Engineer: The target is a DUF4274 domain-containing protein from Roseobacteraceae.

Its sequence: MQAFDWSTGTETEHLDLARDAPPEDLPHLARSYDWSMYPETVLGWVMAQKGIDLGAALEVFFNGEPERFNYMRKHDVPEEYHGAARVLDNICLRVNSGFYLAYPHQDVAARKRVARWLEYQQCDREEGRRGRWILDETILSTLLEDTLRFDRSEEDERYFDEPSLMRDLFSPIMELELSRRIMRMLPIKPR

The starting minibinder: MTRKQAREELLKIDPDAAMMIKVFEYAVELVITSQDFDPNNLEVGLEDALSPIKMHDTYDPNNPKQLALLRELFLIYVRGER

Analyst: All structures and effects on binding discussed here are computed predictions, not laboratory measurements.

Engineer: Does H56F make the binder less effective at binding the target?

Analyst: Yes, it is predicted to be less effective. The binder's His56 sits in a loop and rests against target Phe99. With phenylalanine there, no reliable binding arrangement emerges, so the contacts cannot explain the loss.

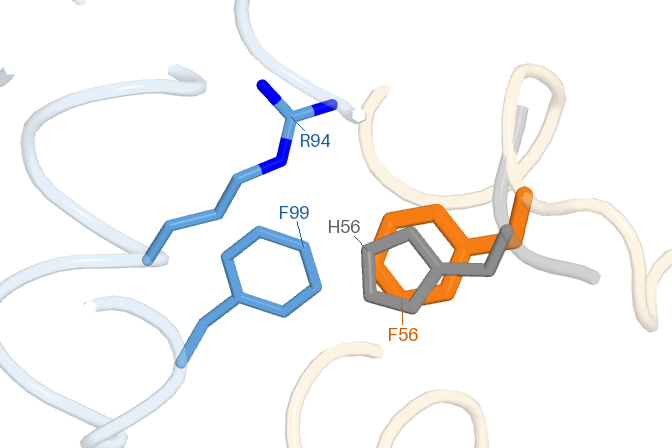
H56F near target Arg94 and Phe99, with the old side chain gray, the new one orange and target residues blue. Dashes in these pictures mark polar contacts in a single prediction; the text goes by what most predictions agree on, which may be fewer bonds.

Engineer: What happens to binding if we go with M55T?

Analyst: Predicted binding gets weaker. Met55, in the same binder loop, lies against target Trp45, and the variant cannot be placed with confidence. Short, branched threonine may lack the reach to cover that ring.

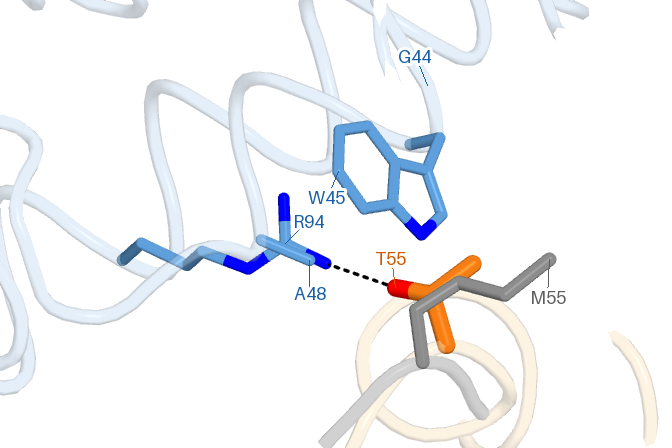
M55T with target Gly44, Trp45, Ala48 and Arg94.

Engineer: How should the Q35N variant rank against the running best?

Analyst: About level in predicted binding, so the start remains the running best. The binder shifts, but neither glutamine nor the shorter asparagine keeps a target contact from this loop position.

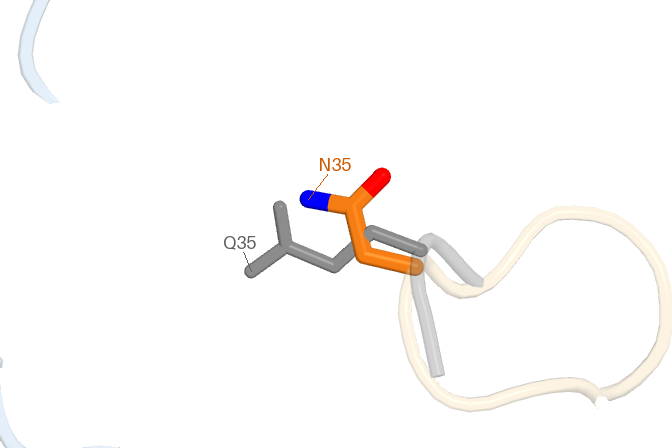
Q35N, with the old binder laid onto the new pose and no target residue close enough to draw.

Engineer: Can you tell me whether A27L improves affinity?

Analyst: No, predicted affinity drops. Ala27, on the binder's second helix, sits against target Leu93, and with leucine the placement of the binder becomes uncertain. The fit there may leave room only for a small side chain.

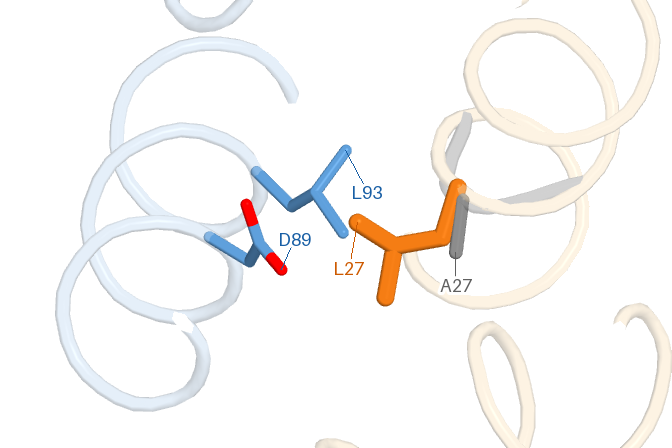
A27L laid onto the earlier design's pose, with target Asp89 and Leu93.

Engineer: Does Q35E make the binder less effective?

Analyst: No, it is predicted to bind more effectively, and it becomes the running best. The mutation puts a negative charge in the binder loop and the pose shifts, but glutamate, like glutamine, has no lasting partner on the target. The contacts leave this gain unexplained.

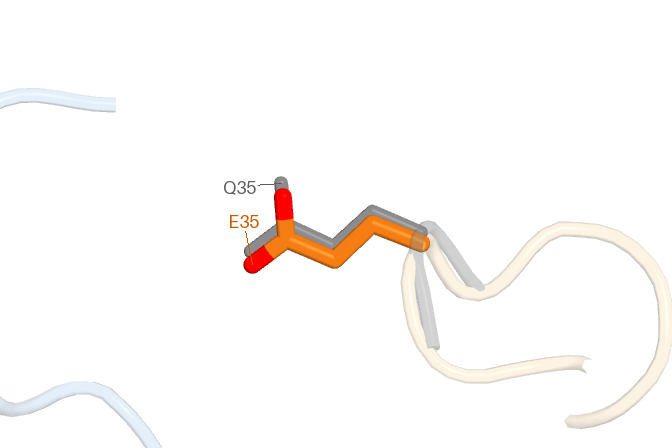
Q35E, with the old binder laid onto the new pose and no target residue within drawing range.

Engineer: What happens to binding if we add L30W?

Analyst: Predicted binding improves greatly, making L30W/Q35E the running best. On the binder's second helix, Leu30 touches target Leu93, whereas tryptophan spans both Leu93 and Asp89. Its broad ring probably covers that target helix more fully. The binder also moves, so its Glu35 gains a salt bridge to target Arg73 while its His56 loses a hydrogen bond to target Arg94.

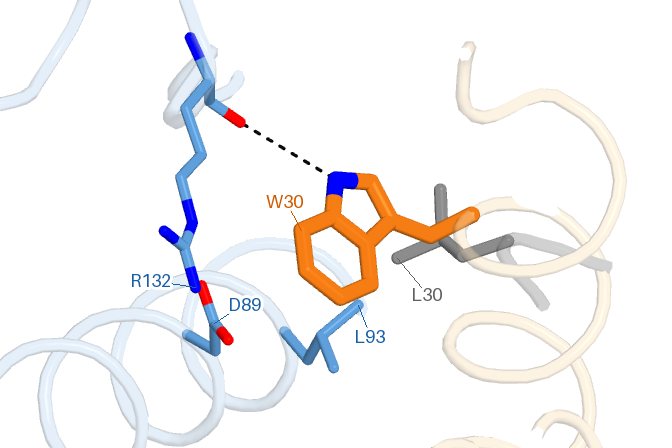
L30W with target Asp89, Leu93 and Arg132.

Engineer: Where does the P52H variant rank against the running best?

Analyst: Far below it in predicted binding. Pro52, on the binder's third helix, nestles against target Asn90 and Leu93 and makes a backbone hydrogen bond to Arg94. Histidine keeps the Leu93 contact, leans on target Arg86 and hydrogen-bonds to Arg86 and Asn90, but the Arg94 bond goes.

In the shifted pose, binder Trp30 gains target Trp133, while binder Val23 loses target Phe99 and binder Ser51 loses Arg86 and Asn90. The larger residue seems to win its new bonds at the expense of the surrounding fit.

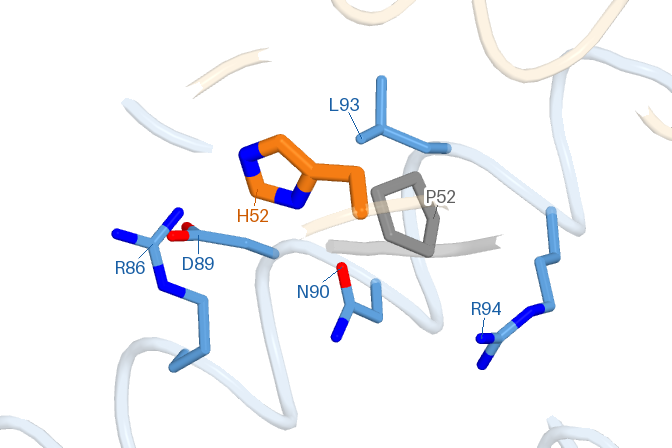
P52H with target Arg86, Asp89, Asn90, Leu93 and Arg94.

Engineer: Does D57L improve affinity for the target?

Analyst: No, computed affinity is steady, so we keep Asp57. This binder loop residue forms a salt bridge with target Lys50, while leucine finds no regular partner. The bridge from binder Glu35 to target Arg73 also goes as the pose shifts, suggesting that neither pair is essential.

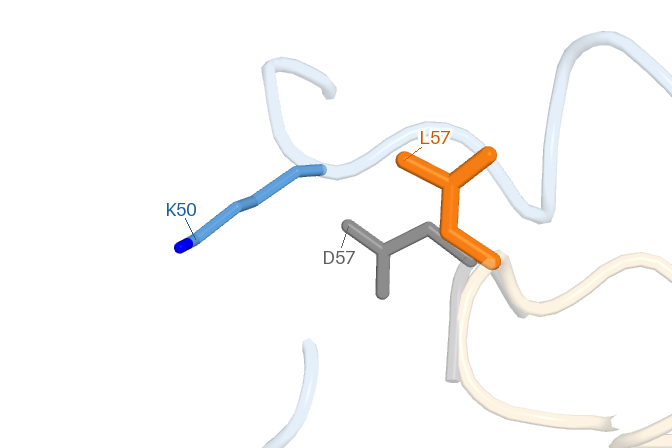
D57L with target Lys50.

Engineer: Does H56M render the binder less effective?

Analyst: No, modelled binding is stronger, and L30W/Q35E/H56M becomes the running best. Histidine in this binder loop contacts target Phe99, while methionine lies against both Phe99 and Arg94. As the pose adjusts, binder Val23 picks up target Ser97, and binder Tyr26 trades Ser97 for target Leu93. Since phenylalanine fares worse here, a flexible chain may matter more than hydrophobicity alone.

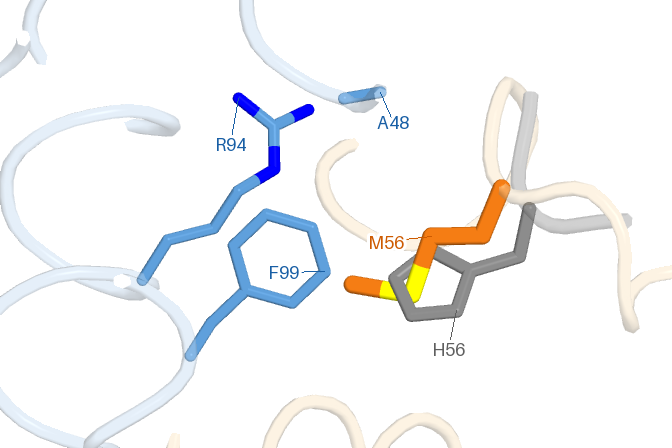
H56M with target Ala48, Arg94 and Phe99.

Engineer: What happens to binding with E25L?

Analyst: It is predicted to be roughly unchanged, so Glu25 stays. Although this position is on the binder's second helix, neither glutamate nor leucine engages the target consistently.

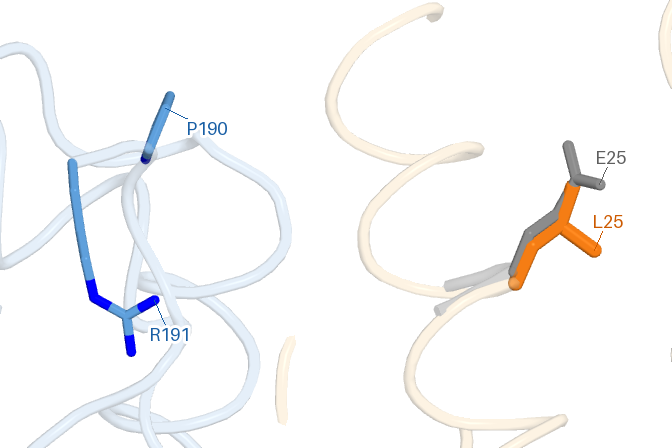
E25L with target Pro190 and Arg191.

Engineer: How does the R3Q variant compare with the running best?

Analyst: It is about level in predicted binding and is not carried forward. Neither arginine nor glutamine holds a target contact from this spot on the binder's first helix, which probably explains why the charge matters little.

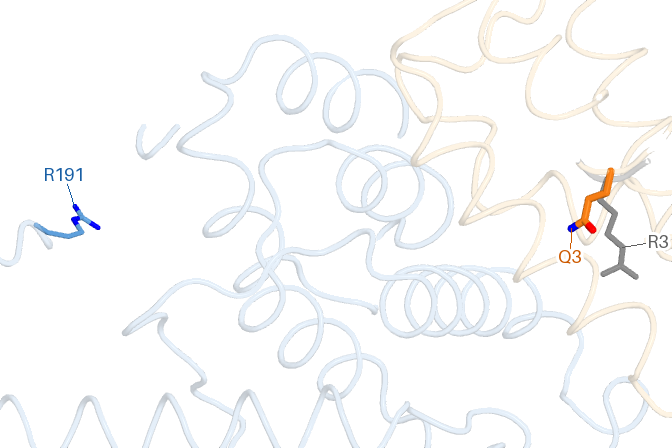
R3Q with target Arg191.

Engineer: Can you tell me whether D48Q improves affinity?

Analyst: No, expected affinity holds steady, and Asp48 stays. On the binder's third helix, it forms a salt bridge with target Arg86, whereas neutral glutamine has no stable contact. The pose shifts and binder Ser51 stops resting on Arg86 too, so that bridge appears dispensable.

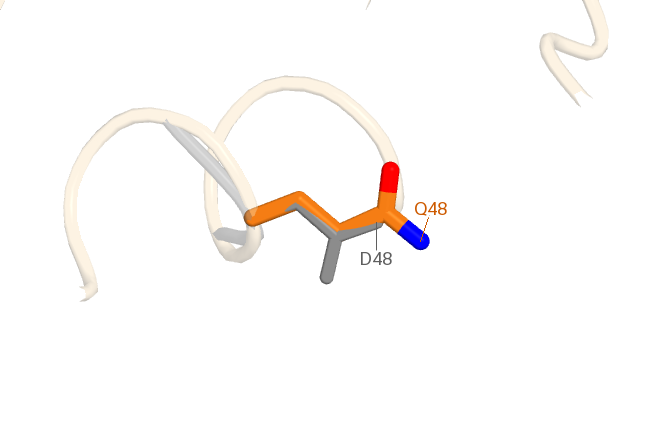
D48Q, with the old binder laid onto the new pose and no target residue near enough to show.

Engineer: Does Y26W make the binder less effective?

Analyst: No, it is predicted to be about equally effective, so we keep Tyr26. From the binder's second helix, tyrosine touches target Leu93 and Asn96, while tryptophan touches Asn96 and Ser97. With the shift, binder Lys22 comes to lie against Ser97 and binder Val23 leaves it. This looks like an even trade.

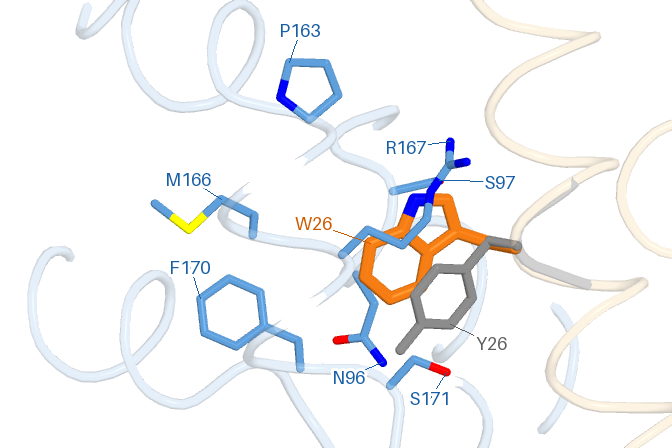
Y26W, with the old binder laid onto the new pose and target residues including Asn96, Ser97, Met166 and Phe170.

Engineer: What happens if we go with S51G?

Analyst: Predicted binding hardly changes, and Ser51 stays. On the binder's third helix, serine leans on target Arg86 and hydrogen-bonds to Asn90. Glycine only grazes target Asn90 and Arg94, and the shifted binder loses the bridge from its Asp48 to Arg86. Serine's contacts evidently can be spared.

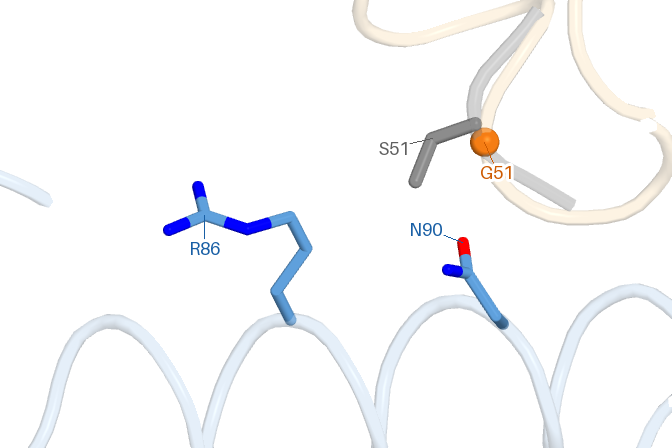
S51G with target Arg86 and Asn90.

Engineer: And how should the S51N variant rank?

Analyst: Below the running best in predicted binding. Like serine, asparagine contacts target Arg86 and hydrogen-bonds to Asn90, so the local contacts do not explain the drop. The pose does shift, moving binder Tyr26 from target Leu93 to Ser97. Given that glycine is tolerated, extra bulk may be the trouble.

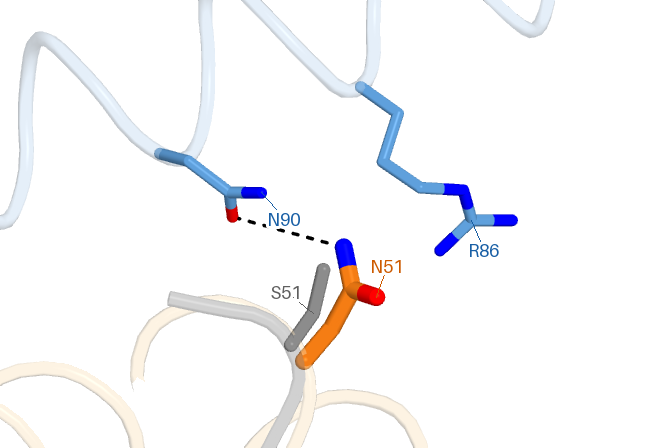
S51N with target Arg86 and Asn90.

Engineer: Does E29S improve affinity?

Analyst: No, computed affinity is steady, so Glu29 stays. The pose shifts, but neither glutamate nor serine maintains a target contact from this position on the binder's second helix.

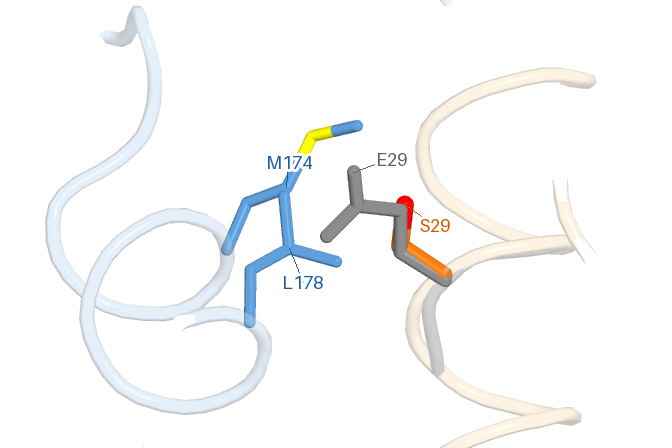
E29S, with the old binder laid onto the new pose and target Met174 and Leu178.

Engineer: Which design is best overall?

Analyst: L30W/Q35E/H56M, which has a confidently modelled interface and ranks far above the start in predicted binding.

Its sequence: MTRKQAREELLKIDPDAAMMIKVFEYAVEWVITSEDFDPNNLEVGLEDALSPIKMMDTYDPNNPKQLALLRELFLIYVRGER

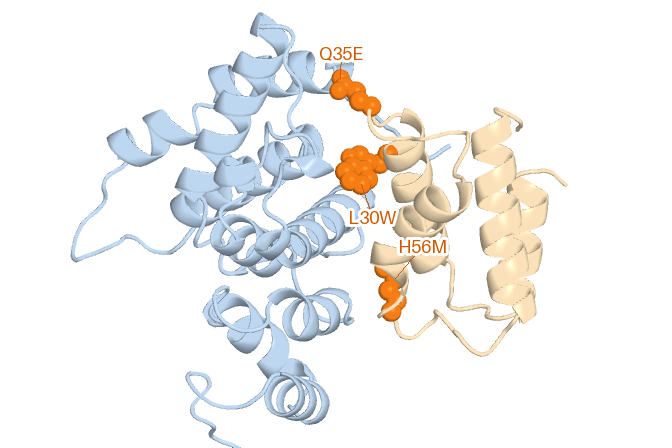
The final complex, with the target pale blue, the binder pale orange and the L30W/Q35E/H56M side chains as orange spheres.

Engineer: What does this target want from a binder?

Analyst: The predictions favor close, largely nonpolar packing around target Leu93. The binder supplies a broad ring at Trp30, a small side chain at Ala27, compact Pro52 with its backbone bond to target Arg94, and either tyrosine or tryptophan at position 26. They also favor flexible hydrophobic chains, with binder Met55 on target Trp45 and binder Met56 on target Arg94 and Phe99. Binder Met19 and Val23 help cover Phe99, though no variant tests them.

Glutamate is favored at binder position 35 for unclear reasons, since in the final complex it is binder Asp36 that pairs with target Arg73. The salt bridges from binder Asp48 and Asp57 can each go at little predicted cost. In the binder, the predictions argue against added bulk at 27, 51 and 52, short threonine at 55 and rigid phenylalanine at 56.